# Nanobody variants against holo-[acyl-carrier-protein] synthase

Target, holo-[acyl-carrier-protein] synthase from Bacilli: MIAGLGIDVTDIARIRSAVAHNHHFIDRVLTKQEIEQLEPMSDKRRIEYVAGRFSAKESYSKAYGSGLGSAVRFQDLTIVDNAQGKPVVVSHPFDGNAFVSISHTNDIVMTEVILEQKNRG

Starting nanobody: EVQLVESGGGLVQPGGSLTLSCAASGFTSSIDIMAWYRQAPGKKRELVAFILENGSTSYMDSVKGRFTISRDNAKNSVYLQMNSLRAEDTAVYYCAANDSNTREHSWGQGTLVTVSS

Here is the predicted structure of the unmutated complex.
Amino acid sequence: MIAGLGIDVTDIARIRSAVAHNHHFIDRVLTKQEIEQLEPMSDKRRIEYVAGRFSAKESYSKAYGSGLGSAVRFQDLTIVDNAQGKPVVVSHPFDGNAFVSISHTNDIVMTEVILEQKNRG
Amino acid sequence: EVQLVESGGGLVQPGGSLTLSCAASGFTSSIDIMAWYRQAPGKKRELVAFILENGSTSYMDSVKGRFTISRDNAKNSVYLQMNSLRAEDTAVYYCAANDSNTREHSWGQGTLVTVSS
């Protein structure tokens, strides 16, 4: 059963500016395990990765019904690339499945999160 | 039905070692990501380590250099070698896996690790 759906569109320039002007921004948005995947990337790919994760976590919080804040925080969510480069939600507070899609142009990132509740019996 | 079964937990002295094992069955496609989580009493469940199908690994900071995750893709199994154990490592440890096709995230029932003198 679909329990929630969230979408988000985020300007990549906004994220590039936040990273450039706030050296704590990446540490606030990404978990340590996400940062490990980020480290070997080029400067362009790093900004896309951070923007994608920021937007996906916004989409998750919308799907959860709370927005980002006390109920769902950036550090409560870990989204990693699998071996094929696809994003996978590996840690999140919802008791069920979370599915994520991330797309971008040169200028924007668009994400979607679907929350699926497993059968409870 | 997808099942994940952990084993290897127990009582160990500080500085000791344990190896946790997890066997996965019932997956209809390859297992994408395998991971270990832990939950101490009154705390949120935290991601300890994960390993991708291609062998790439990641660890939370507090366990780096002490814990090693590995997997055997032919057996659909994941392992956690825990060395230099400390009291703060006391928790129920859970195995988890993602199906590569459905992207469903499945959990084991957990195995208790107690580090106490």
């Amino acid at each position: 059963m679909i329990a929630g759906l969230g979408i988000d569109v985020t300007d990549i320039a906004r994220i590039r500016s936040a990273v450039a002007h706030n050296h704590h921004f990446i540490d606030r948005v990404l978990t340590k395990q996400e940062i490990e995947q980020l480290e070997p990337m080029s400067d362009k790919r790093r900004i896309e990765y951070v923007a994608g994760r920021f937007s996906a976590k916004e989409s998750y919080s919308k799907a959860y019904g709370s927005g980002l804040g006390s109920a769902v925080r950036f550090q409560d969510l870990t989204i990693v690339d699998n071996a094929q480069g696809k994003p996978v939600v590996v840690s999140h507070p919802f008791d069920g499945n979370a599915f994520v899609s991330i797309s971008h142009t040169n200028d924007i990132v668009m994400t979607e999160v679907i929350l699926e509740q497993k059968n409870r019996g | 039905e997808v099942q994940l079964v952990e084993s290897g937990g127990g009582l160990v002295q500080p500085g000791g070692s344990l190896t946790l094992s997890c066997a996965a069955s019932g997956f209809t496609s390859s297992i994408d990501i395998m991971a270990w989580y832990r939950q101490a009493p009154g705390k949120k469940r935290e991601l300890v380590a994960f390993i991708l199908e291609n062998g790439s690994t990641s660890y939370m900071d507090s366990v780096k250099g002490r814990f090693t995750i590995s997997r055997d893709n032919a057996k659909n199994s994941v392992y956690l070698q825990m060395n230099s154990l400390r009291a703060e490592d006391t928790a129920v440890y859970y195995c988890a896996a993602n199906d590569s096709n459905t992207r469903e995230h499945s959990w084991g029932q957990g195995t208790l690790v107690t580090v106490s003198s």

The site spans a helix bearing target Lys32, Gln33 and Glu36, and strands bearing Val80, Asn82, Val88, Val90 and Phe99. The binder's CDR1 and CDR2 meet around target Asn82, CDR2 and the framework reach the helix, and CDR3 rests on target Val90 and Phe99. Numbering is sequential along each chain and follows no antibody scheme.

All structures and binding effects described here, however plausible, are computed rather than measured. Each mutant is built from and compared with the reference, the best design up to that point.

## I33L

Set against the reference, the I33L mutant is a weaker predicted binder. In CDR1, Ile33 sits against target Asn82, Val88 and Val90, whereas the mutant cannot be placed reliably. Leucine is similarly hydrophobic, which suggests that this patch prefers isoleucine's β-branched shape.

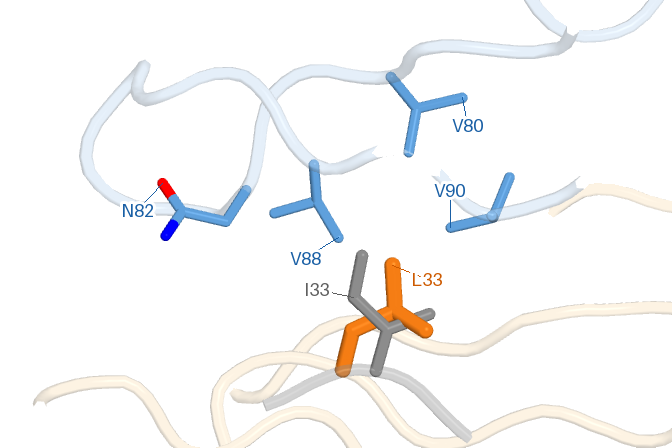
I33L, with the old side chain gray, the new one orange, and target Val80, Asn82, Val88 and Val90 blue. Throughout, dashed lines are the polar contacts of just the one model drawn; a bond that most other predictions lack is treated as absent in the text.

## Y59V+T102I+R103K+S106D

Y59V+T102I+R103K+S106D is predicted to be unfavorable for binding. Of the replaced binder residues, only Arg103 in CDR3 makes substantial contact, lying against target Phe99. Lysine lacks arginine's flat guanidinium group, but without a dependable model of the mutant, no single change can be blamed.

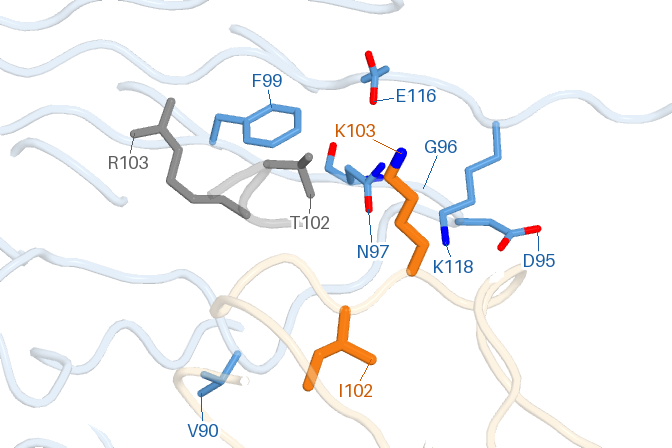
R103K and T102I, overlaid on the reference pose, with target Asn97, Phe99 and Glu116.

## E53S+Y59V+R103N+E104K

E53S+Y59V+R103N+E104K greatly stabilizes the modelled complex, and this mutant becomes the reference. Binder position 103 trades packing against target Phe99 for hydrogen bonds to the backbone of target Pro87 and Val100. E104K removes a negative charge near target Glu116, plausibly relieving repulsion. In CDR2, positions 53 and 59 make little contact before or after.

Elsewhere, binder Asp32 shifts its hydrogen bond from target Asn82 to the Ala83 backbone, and binder Leu47 moves from target Gln33 to Val90. The CDR3 changes offer the likeliest explanation, though neither is isolated.

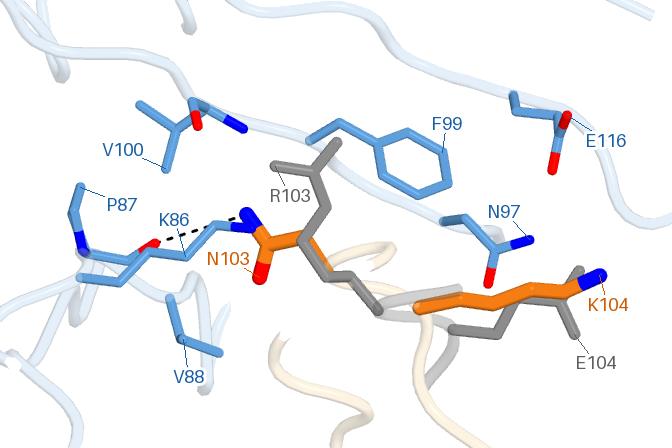
R103N and E104K with target Pro87, Phe99, Val100 and Glu116.

## F50E+S100L

F50E+S100L brings a large decrease in predicted binding. Phe50 in CDR2 covers target Gln33 and Val80, while Ser100 in CDR3 makes a backbone hydrogen bond to target Lys86. The mutant's placement is uncertain. A carboxylate could be costly beside valine, and leucine could crowd the CDR3 contact.

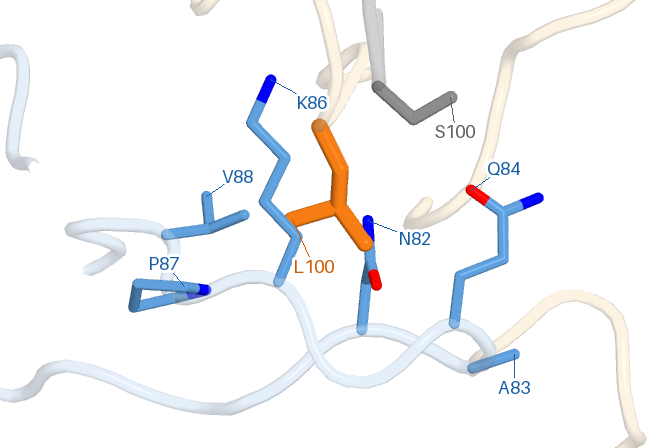
S100L, overlaid on the reference pose, with target Asn82, Lys86 and Val88.

## N101D

The N101D mutant is expected to bind more loosely than the reference. Asn101 in CDR3 grazes target Lys86, but aspartate forms no lasting contact despite its complementary charge. Binder Ser100 loses its hydrogen bond to that lysine, and binder Asp32 and Leu52 stop packing against target Ala83, although Asp32 regains its bond to target Asn82. The cost therefore appears indirect.

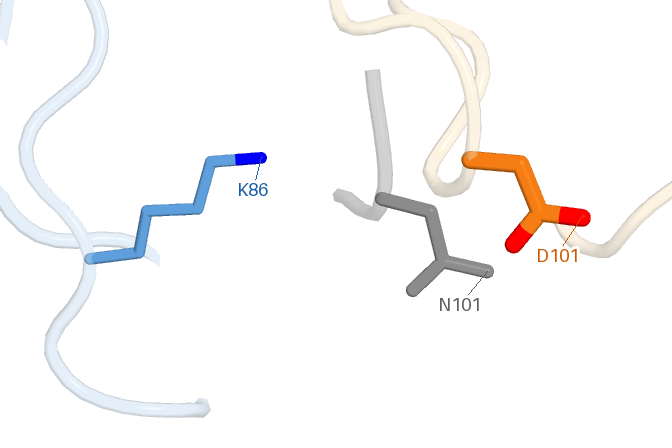
N101D with target Lys86.

## I33L+L52F+N98E+N101D

Compared with the reference, I33L+L52F+N98E+N101D is a far weaker predicted binder, with no well-defined pose. Binder Ile33, Leu52 and Asn98 together cover target Asn82, Ala83 and Val88. I33L and N101D are each unfavorable alone, and added bulk at 52 or charge at 98 may compound their effects.

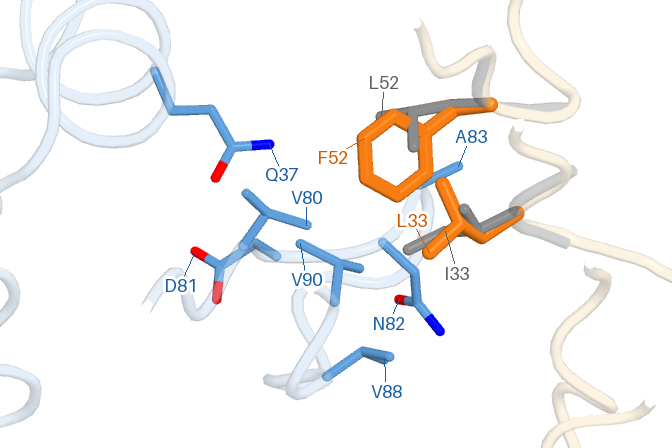
L52F and I33L, overlaid on the reference pose, with target Asn82, Ala83 and Val88.

## H105P

H105P is computed to be favorable for binding and is carried forward. His105 in CDR3 only skims target Val88, Val89 and Val90, whereas proline settles against target Asn97 and may also restrain the loop. Binder Asp32 returns its hydrogen bond to target Asn82, while it and binder Leu52 give up contact with target Ala83.

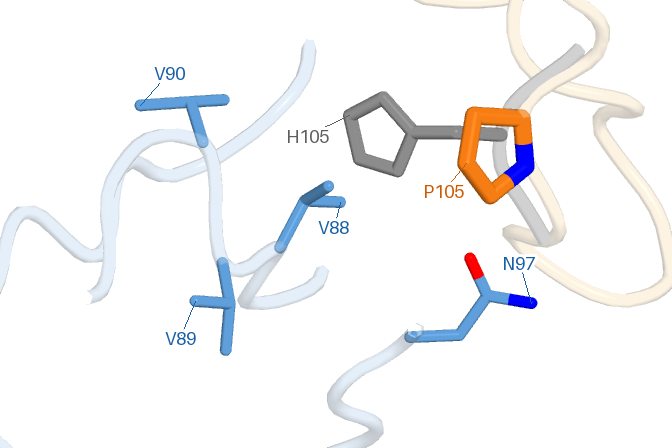
H105P with target Val88, Val89, Val90 and Asn97.

## D32Y

D32Y strongly destabilizes the predicted complex. Asp32 in CDR1 both packs against and hydrogen-bonds to target Asn82. No reliable pose emerges with tyrosine, whose ring is probably too large to reproduce this short polar contact.

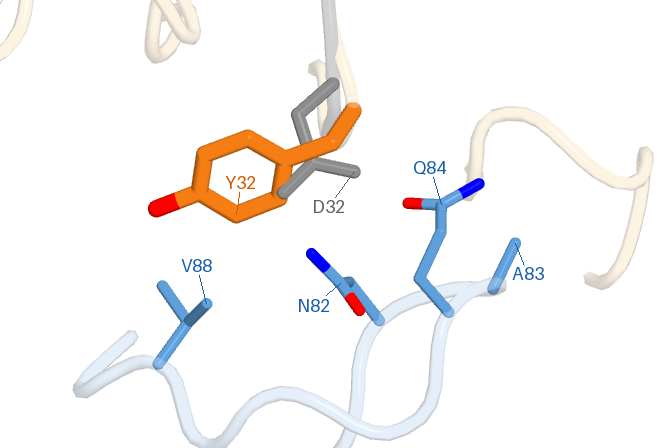
D32Y, overlaid on the reference pose, with target Asn82, Ala83 and Gln84.

## N54I+N98G+N101Y+T102S

With N54I+N98G+N101Y+T102S, computed binding decreases sharply. Asn54 in CDR2 rests on target Ala83, while the three CDR3 residues only brush target Val88, Lys86 and Phe99. The mutant's geometry is unresolved. Isoleucine may fit poorly at 54, or glycine may loosen CDR3, but these effects cannot be separated.

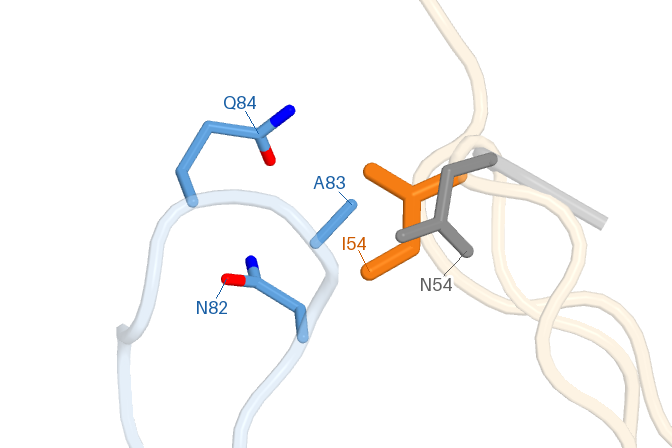
N54I, overlaid on the reference pose, with target Asn82, Ala83 and Gln84.

## L52V+S58T+N98D+N103R

L52V+S58T+N98D+N103R is expected to bind far more loosely than the reference. Binder Leu52 and Asn103 lie against target Asn82 and Lys86 respectively, and binder Ser58 hydrogen-bonds to target Glu36. Valine has less reach than leucine, and arginine would bring positive charge toward the lysine. Lacking a trustworthy pose, both explanations remain tentative.

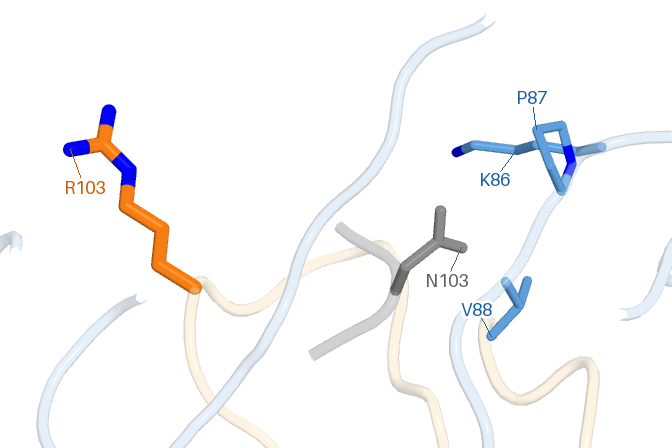
N103R, overlaid on the reference pose, with target Lys86, Pro87 and Val88.

## D32I+F50I+V59I+P105T

Against the reference, D32I+F50I+V59I+P105T is a much weaker predicted binder and cannot be positioned with confidence. Isoleucine at binder position 32 has no side-chain group to hydrogen-bond with target Asn82. The mutant also gives up the aromatic ring on target Gln33 and Val80 and the proline on target Asn97. Any of these losses could contribute.

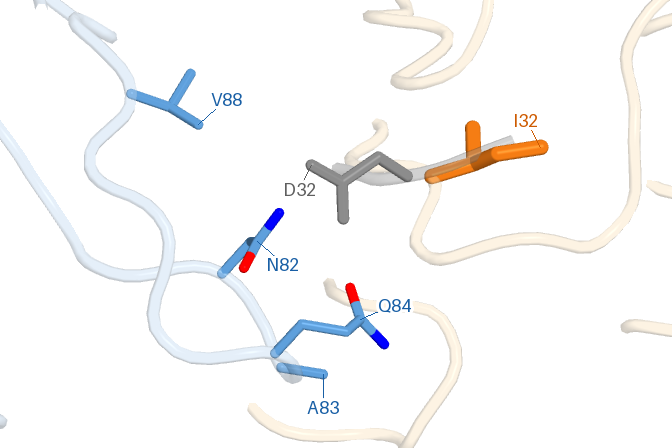
D32I, overlaid on the reference pose, with target Asn82, Ala83 and Val88.

## L52E+T102L

L52E+T102L is predicted to be highly unfavorable for binding, leaving the pose uncertain. Leu52 in CDR2 presses against target Asn82, whereas Thr102 in CDR3 hardly reaches target Phe99. Replacing nonpolar packing with a charge that prefers water is the more plausible cause, although neither change is tested alone.

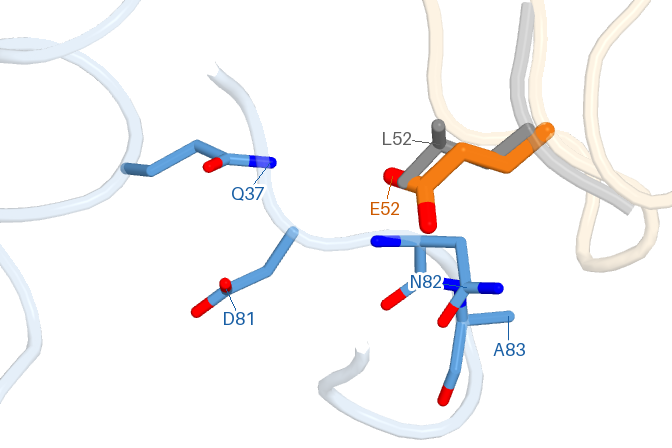
L52E, overlaid on the reference pose, with target Gln37, Asp81 and Asn82.

## S58T+K104F

S58T+K104F destabilizes the modelled complex. Binder Thr58 keeps a hydroxyl, yet leans on target Gln33 in place of serine's hydrogen bond to Glu36, and binder Phe50 loses its own contact with that glutamine. Binder Phe104 still touches target Phe99 but forfeits lysine's salt bridge to target Glu116. Packing apparently fails to make up for the lost polar interactions.

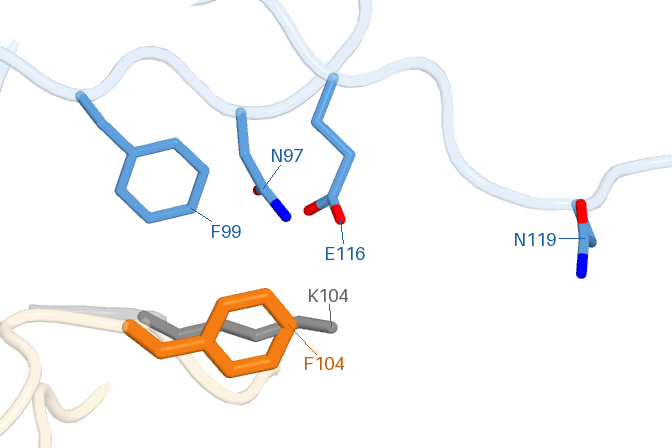
K104F with target Asn97, Phe99, Glu116 and Asn119.

## S58I

S58I causes a large drop in predicted binding, and no dependable pose remains. The change removes the CDR2 hydroxyl that hydrogen-bonds to target Glu36 and puts a branched hydrocarbon in its place. This suggests that the position needs a small, polar side chain.

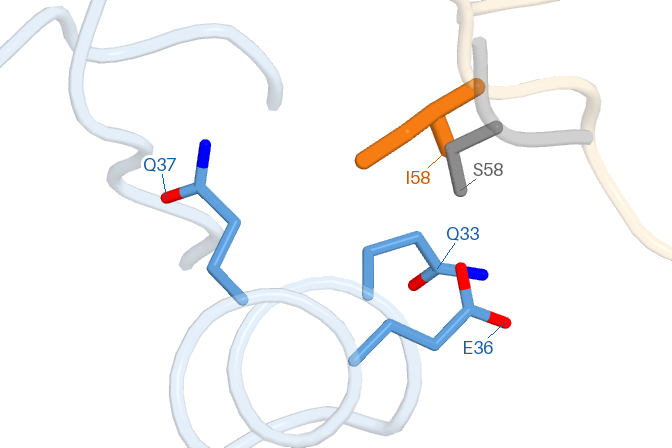
S58I with target Gln33, Glu36 and Gln37.

## F50R+S53E+N54R+S58T

F50R+S53E+N54R+S58T is expected to be a much looser binder than the reference. These CDR2 changes affect the packing against target Gln33, Val80 and Ala83 and the hydrogen bond to target Glu36. Long charged side chains probably suit the nonpolar contacts poorly, but the model is too uncertain to show which change matters.

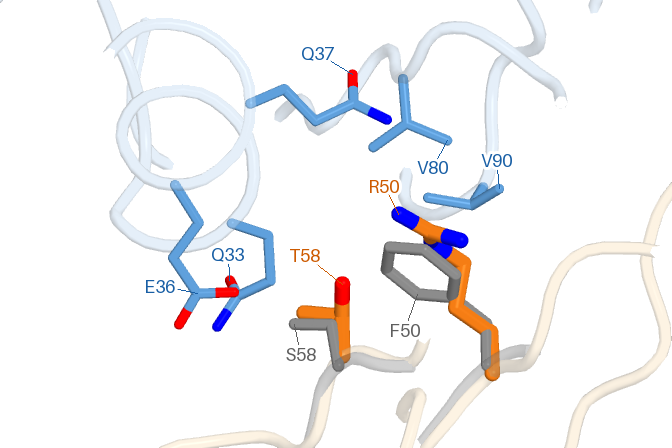
F50R and S58T, overlaid on the reference pose, with target Gln33, Glu36 and Val80.

## D32E+L52I+N101S+T102P

Relative to the reference, D32E+L52I+N101S+T102P is a far weaker predicted binder, without a settled pose. Binder Asp32 and Leu52 both engage target Asn82, and their replacements preserve chemistry while altering length or branching. The fit there may be exacting. Alternatively, proline may distort CDR3, even though binder positions 101 and 102 make only marginal contact.

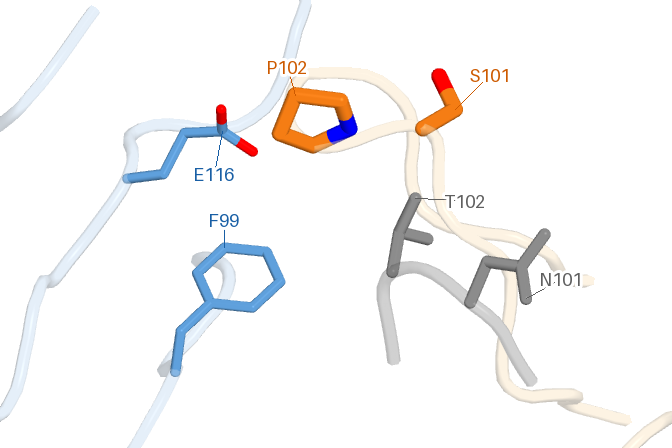
T102P and N101S, overlaid on the reference pose, with target Phe99 and Glu116.

## V59Y+P105F

V59Y+P105F is predicted to be favorable for binding and is kept. Binder Phe105 lies against target Val88, exchanging proline's contact with target Asn97 for a hydrophobic pairing. Nearby, binder Asn103 gains a hydrogen bond to target Lys86 and packing against Phe99, while binder Lys104 picks up target Asn97. The restored Tyr59 in CDR2 only brushes target Gln33 and Glu36, so P105F seems the likelier contributor, though it is not isolated.

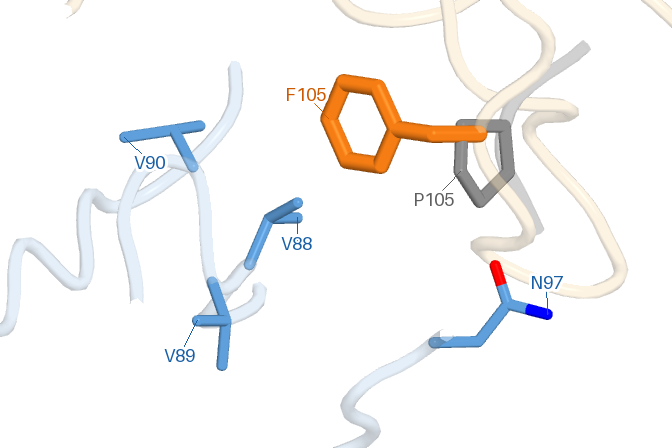
P105F with target Val88, Val89, Val90 and Asn97.

## E53S+R103N+E104K+H105F

The last mutant is the best overall. It differs from the start by E53S+R103N+E104K+H105F, has a confidently modelled interface, and is predicted to bind far better.

Final sequence: EVQLVESGGGLVQPGGSLTLSCAASGFTSSIDIMAWYRQAPGKKRELVAFILSNGSTSYMDSVKGRFTISRDNAKNSVYLQMNSLRAEDTAVYYCAANDSNTNKFSWGQGTLVTVSS

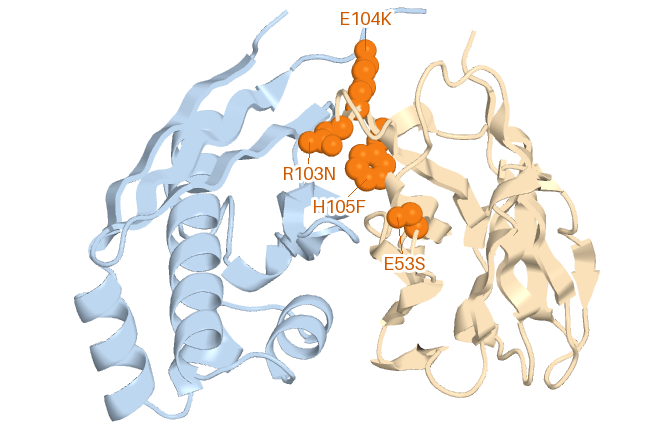
The whole final complex, with the target pale blue, the binder pale orange, and side chains that differ from the start as orange spheres.

## What the predictions favor

The predictions favor a close fit around target Asn82 and Val88, provided by a short hydrogen-bonding Asp32 and a β-branched Ile33 on the binder. Facing target Glu36, they favor the small hydroxyl side chain of binder Ser58. Single changes support all three preferences. The binder's aromatic Phe50 and aliphatic Leu52 also appear important, on evidence from combined changes only. In the framework, Tyr37 hydrogen-bonds to the target Val90 backbone, and Asp61 and Lys64 form salt bridges with target Lys32 and Glu36, but these positions are never varied.

In CDR3, the favored combination is a neutral, polar Asn103 beside target Lys86, a positive Lys104 along target Phe99 and Asn97, and a hydrophobic Phe105 on target Val88. The models argue against bulky replacements at binder positions 32 and 58, and against aspartate at 101. Less directly, they discourage charge at binder positions 50 and 52 and an acidic residue near target Glu116. Even a conservative substitution can lower predicted binding at this site, so side-chain shape deserves as much attention as chemical class.